The target was the YjcQ protein.

Target sequence: MEEFKSIYKILAILHMSMDFEEWDKNLLSHESLNLSFPKWSRIMSMLLKEGYISGGEMIESVEGFYPRIKLIRPEITLKGLEYLEENSLMKEAIRLIQGDSNIVKWEEI

Starting binder sequence: SIYEGMSTADLLFNITDPDFLRRQGSSPMQVVLEYEAYQRATGQLTPRVRSSVEMIKRFVRAFL

The two are predicted to dock like this:
Amino acid sequence: MEEFKSIYKILAILHMSMDFEEWDKNLLSHESLNLSFPKWSRIMSMLLKEGYISGGEMIESVEGFYPRIKLIRPEITLKGLEYLEENSLMKEAIRLIQGDSNIVKWEEI
Amino acid sequence: SIYEGMSTADLLFNITDPDFLRRQGSSPMQVVLEYEAYQRATGQLTPRVRSSVEMIKRFVRAFL
Repeated sequence: MEEFKSIYKILAILHMSMDFEEWDKNLLSHESLNLSFPKWSRIMSMLLKEGYISGGEMIESVEGFYPRIKLIRPEITLKGLEYLEENSLMKEAIRLIQGDSNIVKWEEI
Repeated sequence: SIYEGMSTADLLFNITDPDFLRRQGSSPMQVVLEYEAYQRATGQLTPRVRSSVEMIKRFVRAFL
């Protein structure tokens, strides 16, 4: 499912941002992530609502048929870190079972 | 230079784009290092750009 690739990328970027005081927030833009704005907004809303990320707000929109959000100071939460750790272990287990002959490249996931 | 006017967000998009990498004949990390060198040489390696490039290097090492 393509949405989980985007979710994983968002969480990975925010995980890596933890060491830095400032960085280019456009790394999380819908353009950078190759997502339509409505899809990006829905994904970000889910991540905020479910507690995988923090530092965003829901915006009420008179004309919106999908959630609108604003990222203020986006950060990964402990729940988001746990998600990454579980997925990292899954990828490593697959590599150990399959060896290098069947390794899946990041861009192909 | 292909790096002139390229933001760090553009860099991330480009190194995850197979067509871009094929046109450059370069690995993702090679592109990131060349971008960093260009920003340094042109005086554009601000703290924000430096941090963003380091984040992108970590991303490449972990996932690409």

The structures and binding outcomes described here were all computed, and none was measured.

The first step was Met55Tyr, in the binder's fourth helix, where methionine lay against the target's Ile13, Met16, Ser17, Phe20 and Trp23. The change was predicted to weaken binding greatly, and the variant could not be placed reliably on the target. A rigid phenol ring was probably too bulky for this largely hydrophobic pocket.

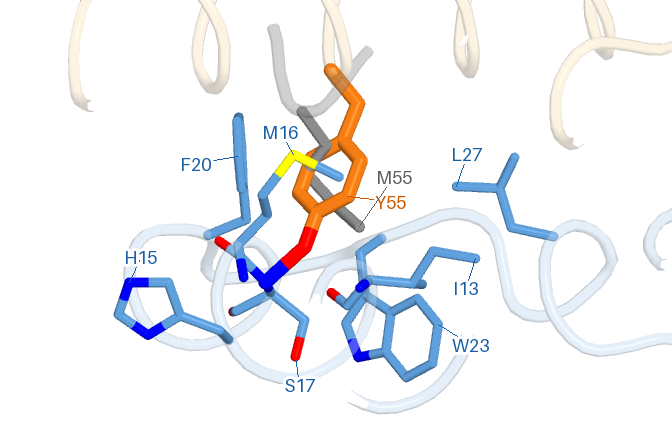
Met55Tyr, with the old side chain in gray, the new one in orange, and target residues including Ile13, Met16, Phe20 and Trp23 in blue. The close-ups each come from a single predicted structure, whose polar contacts are dashed; the text counts only contacts that most of the models share.

Ser51Phe, a turn earlier on that helix, replaced a serine that touched the target's Phe20 and hydrogen-bonded to the backbone of its Glu22. The calculation strongly disfavored it and gave no dependable complex. Phenylalanine cannot make that side-chain hydrogen bond, and it may also have crowded the target loop.

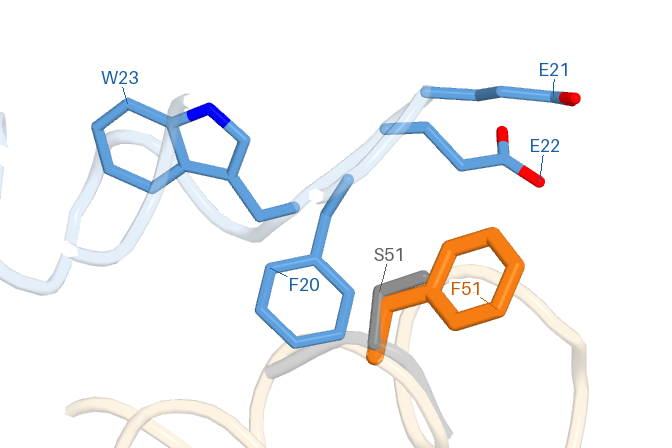
Ser51Phe beside target residues Phe20, Glu21, Glu22 and Trp23.

Further along the fourth helix, Phe59Glu exchanged a ring resting on the target's Lys9 and Met16 for an acid. Binding was predicted to weaken sharply, and no clear bound arrangement emerged. Any attraction to the lysine apparently could not repay the loss of nonpolar surface.

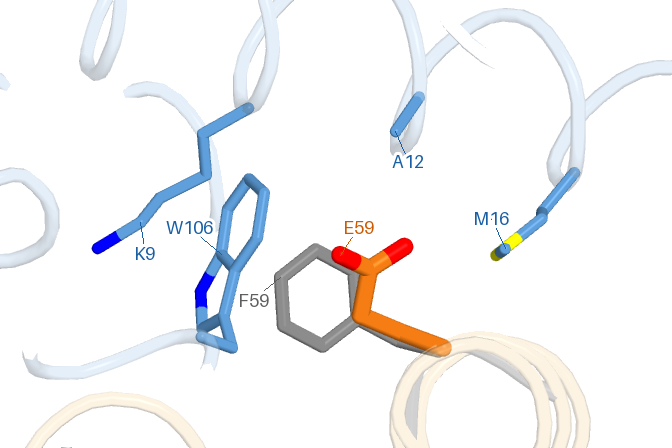
Phe59Glu laid onto the earlier design's pose, with target residues Lys9, Ala12, Met16 and Trp106.

Met55Phe put a plain aromatic ring where methionine met the target pocket around Met16 and Trp23. It was heavily disfavored by the calculation, which left the binder's placement uncertain. Since phenylalanine lacks tyrosine's hydroxyl, the ring itself seemed to be the difficulty.

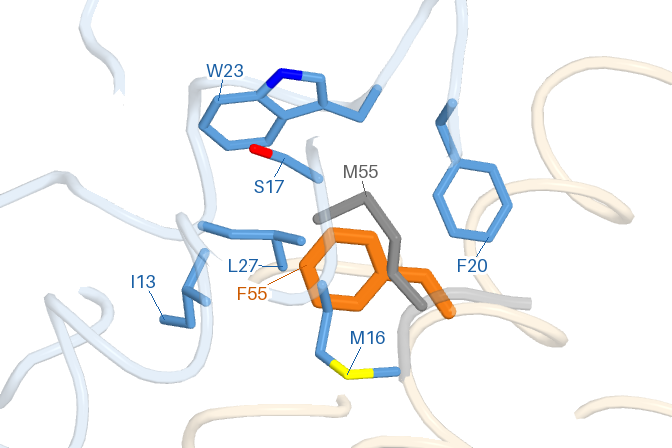
Met55Phe among target residues Ile13, Met16, Phe20 and Trp23.

Next, Ser51Val placed a small branched side chain at the serine that contacted the target's Phe20 and Glu22. This was predicted to weaken binding, and there was no reliable model of the complex. Like phenylalanine, valine added bulk and removed the hydroxyl, either of which could have mattered.

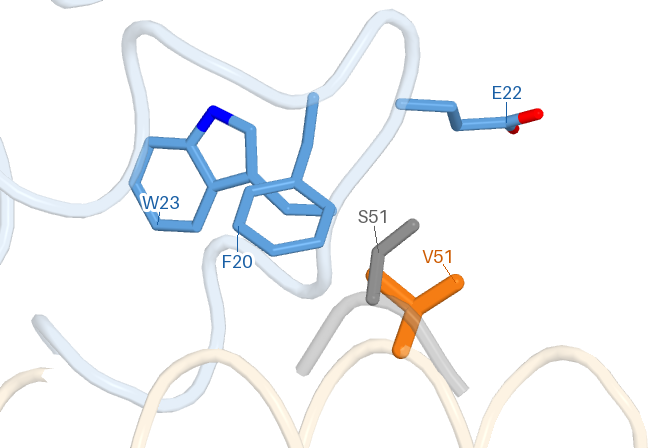
Ser51Val with target residues Phe20, Glu22 and Trp23.

Ser7Asn changed a loop residue just before the binder's first helix, where serine only grazed the target's Asp24. The calculation disfavored it. Asparagine found no lasting partner, and the salt bridge from binder Arg48 to target Asp24 disappeared. Serine may have helped set the local geometry at the start of the helix.

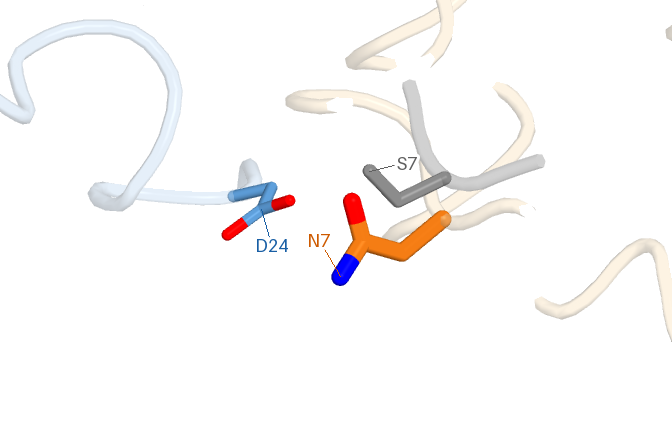
Ser7Asn near the target's Asp24.

Arg58Lys altered a fourth-helix arginine that lay along the target's Met16 and Phe20 and formed a salt bridge with its Asp19. A large weakening of binding was predicted, with no trustworthy placement of the binder. Positive charge alone seemed insufficient, perhaps because lysine lacks arginine's reach and flat guanidinium group.

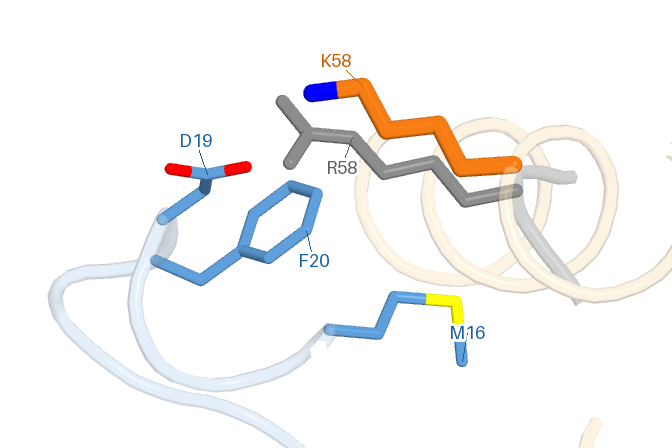
Arg58Lys with target residues Met16, Asp19 and Phe20.

Phe59Tyr added a hydroxyl to the binder ring that sat against the target's Lys9 and Met16. The change was strongly disfavored by the calculation, and the bound structure was uncertain. Together with the glutamate variant, this suggested that the site tolerated polar groups poorly.

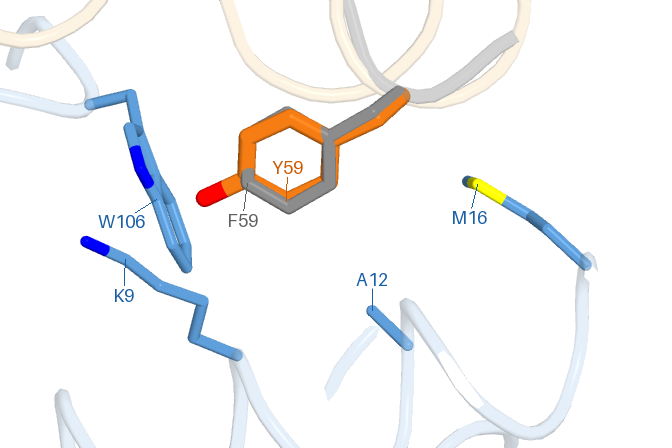
Phe59Tyr laid onto the earlier design's pose, with target residues Lys9, Ala12, Met16 and Trp106.

In the binder's first helix, Ala9Glu replaced an alanine that touched the target's Asn26 and hydrogen-bonded through its backbone to target Asp24. It was predicted to weaken binding. Glutamate contacted the target's Asn26 and Ser32 and hydrogen-bonded to Ser29, but it also approached target Glu31. Repulsion between the acids probably outweighed the added contacts.

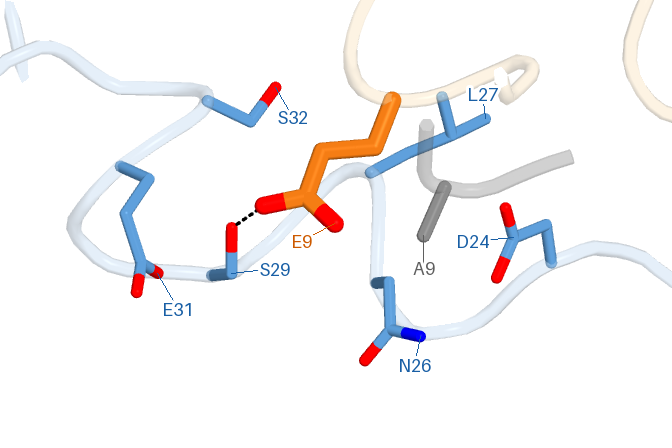
Ala9Glu among target residues Asp24, Asn26, Ser29, Glu31 and Ser32.

Arg48Tyr changed a fourth-helix arginine that leaned on the target's Glu22 and Trp23 and paired with the charge of its Asp24. The calculation disfavored this step. Tyrosine touched the same residues and hydrogen-bonded to Asp24, while binder Met55 lost contact with target Met16. Fitting the ring may have shifted the helix.

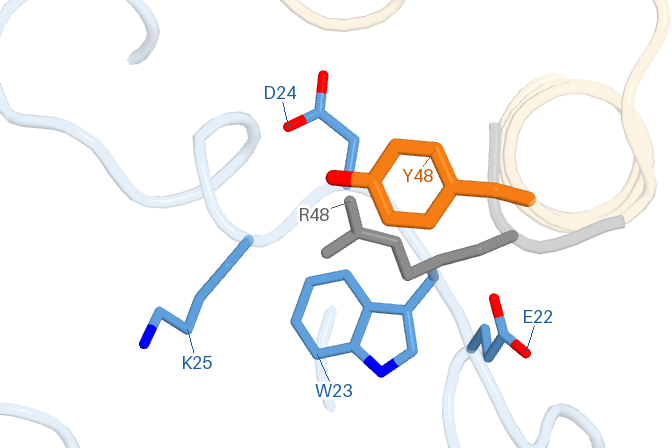
Arg48Tyr beside target residues Glu22, Trp23, Asp24 and Lys25.

Arg48Pro put proline in place of the same arginine, which had contacted the target loop from Glu22 to Asp24. Binding was predicted to weaken. Proline only brushed that loop, although binder Leu12 gained contacts with target Lys9 and Ile13, and binder Thr16 hydrogen-bonded to that lysine. Poor coverage of the loop or a constrained helix backbone may have cost more than these additions gave.

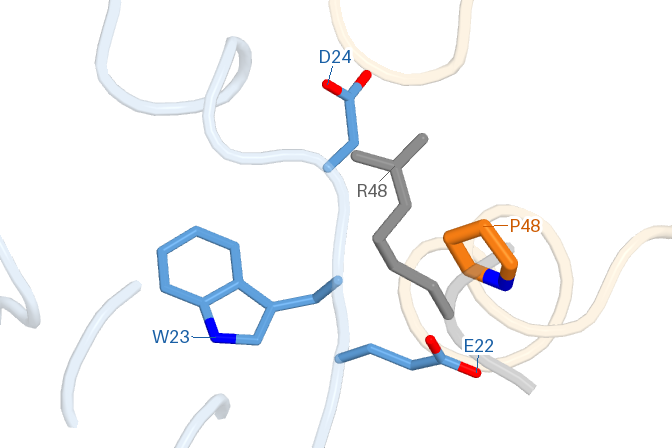
Arg48Pro with target residues Glu22, Trp23 and Asp24.

Ser7Asp introduced an acid at the binder loop serine that lightly touched the target's Asp24. It was disfavored by the calculation. The aspartates sat close together and probably repelled each other. The binder also lost the Arg48 salt bridge to target Asp24 and the Met55 contact with target Met16.

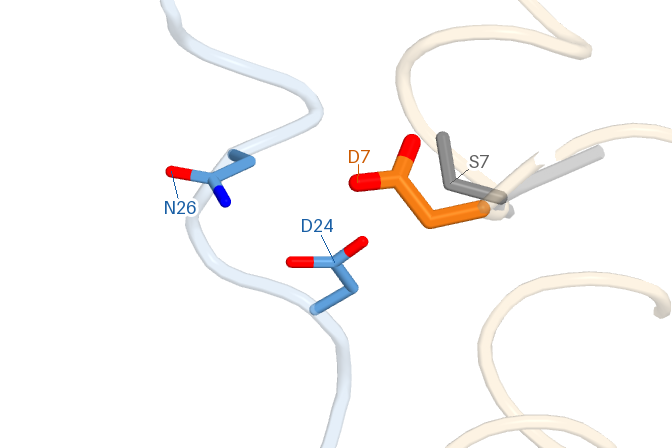
Ser7Asp near target residues Asp24 and Asn26.

Arg58Ala shortened the binder side chain that spanned the target's Met16, Asp19 and Phe20. This was predicted to weaken binding. Alanine reached only Met16, so the missing salt bridge and the lost cover over Phe20 were the likely causes.

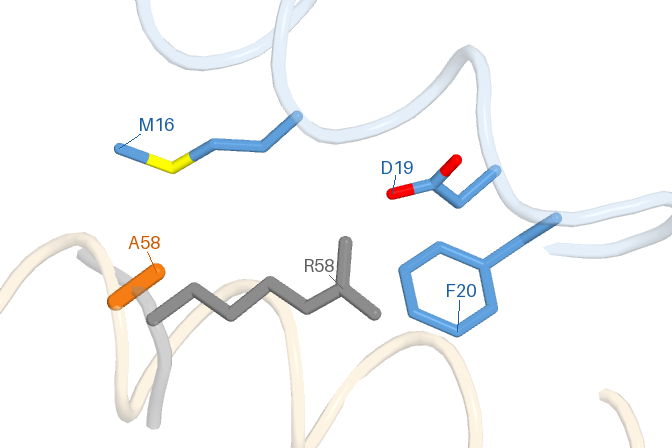
Arg58Ala with target residues Met16, Asp19 and Phe20.

Glu54Ala trimmed a fourth-helix glutamate that rested against the target's Phe20. The calculation disfavored the change, leaving the starting binder as the best design so far. Alanine still touched Phe20, and the contacts did not explain the result.

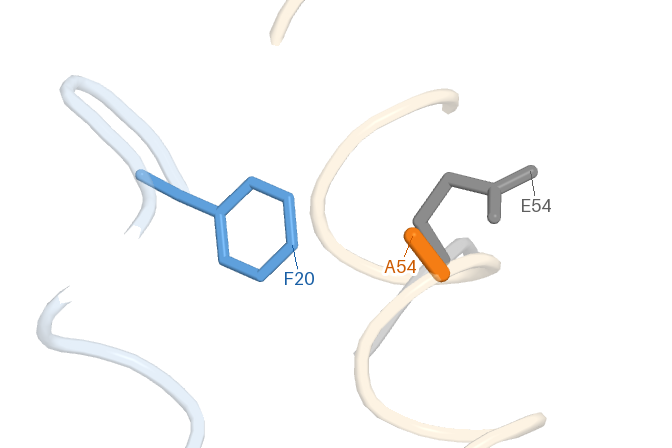
Glu54Ala beside the target's Phe20.

Arg48Val substituted a compact hydrophobic residue for the arginine that touched the target's Glu22 and Trp23 and bridged to its Asp24. It was predicted to strengthen binding and was carried forward in the best design so far. Valine sat against Glu22, Trp23 and Asp24 without a salt bridge. A close fit seemed to matter more than charge, with valine avoiding both tyrosine's bulk and proline's backbone constraints.

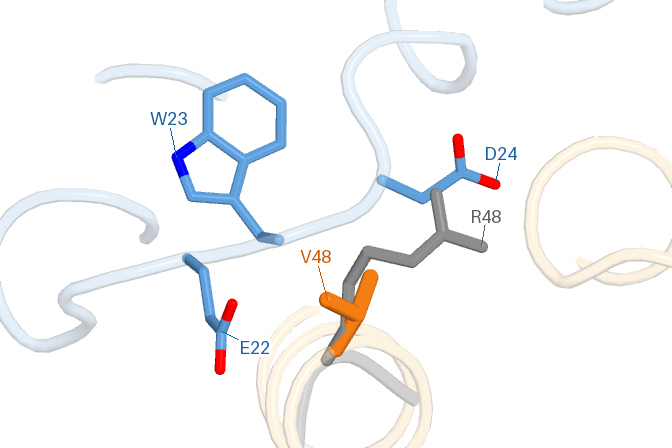
Arg48Val with target residues Glu22, Trp23 and Asp24.

On that background, Leu12Ala shortened a first-helix leucine that lay against the target's Leu27. The step was disfavored by the calculation. Alanine contacted target Trp106 instead. Binder Ala9 and Phe13 lost target Leu27 and Asn34, respectively, while binder Phe63 gained target Lys91. This pattern suggested that the binder had shifted without leucine to anchor it.

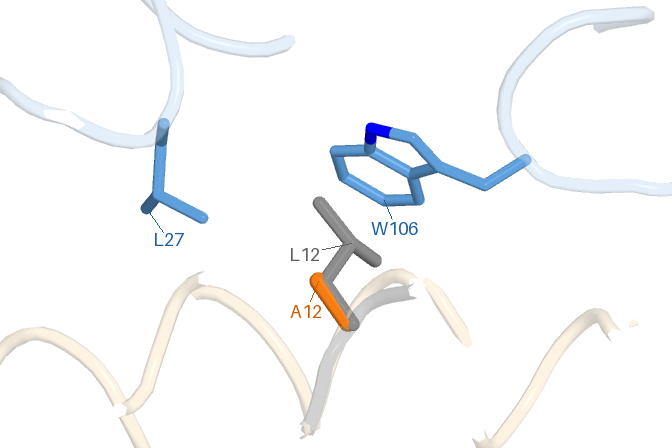
Leu12Ala, with the old binder laid onto the new pose, and target residues Leu27 and Trp106.

Met55Trp placed an indole where methionine touched the target's Met16, Ser17, Phe20 and Trp23. Binding was predicted to weaken greatly relative to the Arg48Val design, and no convincing complex resulted. As with tyrosine and phenylalanine, the pocket probably lacked room for the ring.

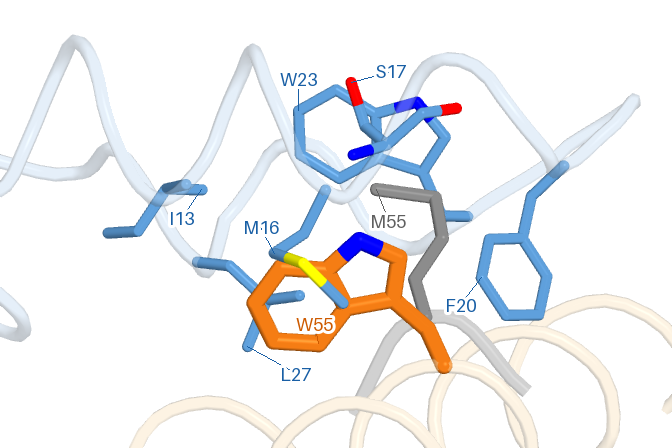
Met55Trp among target residues Met16, Ser17, Phe20 and Trp23.

Thr16Gln lengthened a first-helix residue that had no consistent contact with the target. The calculation favored it, and it joined Arg48Val in the best design so far. Glutamine hydrogen-bonded to the backbone of target Ser32, probably thanks to its longer reach. Other shifts may have contributed: binder Met55 and Phe59 gained target Ile13, and binder Phe63 traded target Met16 for Lys9. Meanwhile, binder Ala9 and Phe13 lost target Leu27 and Ser32, respectively.

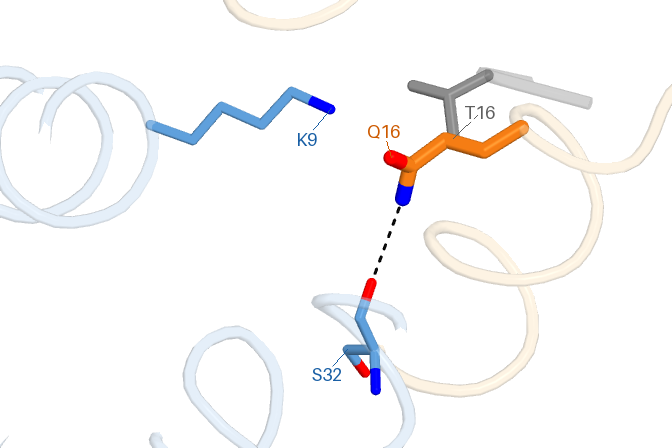
Thr16Gln with target residues Lys9 and Ser32.

With both changes in place, Met55Ile replaced a methionine that now touched the target's Ile13, Ser17, Phe20, Trp23 and Leu27. It was predicted to strengthen binding and was kept. Isoleucine exchanged Ile13 for Met16 and retained the other partners. Binder Ser51 gained target Trp23, binder Arg58 hydrogen-bonded to the backbone of target Met16, and binder Phe63 moved from target Lys9 to Ile94. A compact aliphatic side chain probably let the helix settle in a way the aromatic rings could not.

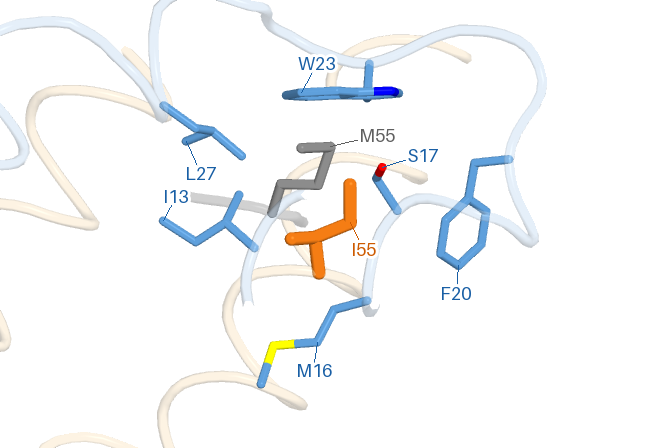
Met55Ile among target residues Ile13, Met16, Ser17, Phe20, Trp23 and Leu27.

The best design overall was Thr16Gln/Arg48Val/Met55Ile. It was strongly favored over the starting binder by the calculation, and its interface was predicted with confidence.

Final binder sequence: SIYEGMSTADLLFNIQDPDFLRRQGSSPMQVVLEYEAYQRATGQLTPVVRSSVEIIKRFVRAFL

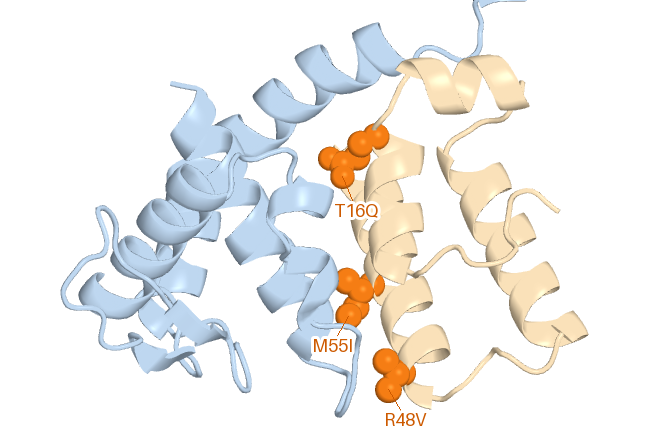
The whole final complex, with the target in pale blue, the binder in pale orange and the side chains that differ from the start as orange spheres.

For this target, the predictions favored a binder whose fourth helix fitted closely against the surface around target Met16, Phe20 and Trp23. On the binder, that meant an aliphatic residue at 55, with isoleucine the best of those tried, a compact valine at 48 and a small, hydrogen-bonding serine at 51. Arginine was preferred at 58, where it reached target Asp19, and phenylalanine at 59, against target Lys9 and Ile13. Glutamate was favored over alanine at 54 for reasons that remained unclear.

In and beside the binder's first helix, the predictions favored serine at 7, alanine at 9 and a leucine at 12 to cover target Leu27. They also favored glutamine at 16, which in the final model hydrogen-bonded to target Lys9 and the backbone of target Ser32. They argued against aromatic rings at binder positions 48, 51 and 55, proline at 48, polar groups at 59, shorter side chains at 12 and 58, and acids at 7 or 9, close to the target's Asp24 and Glu31.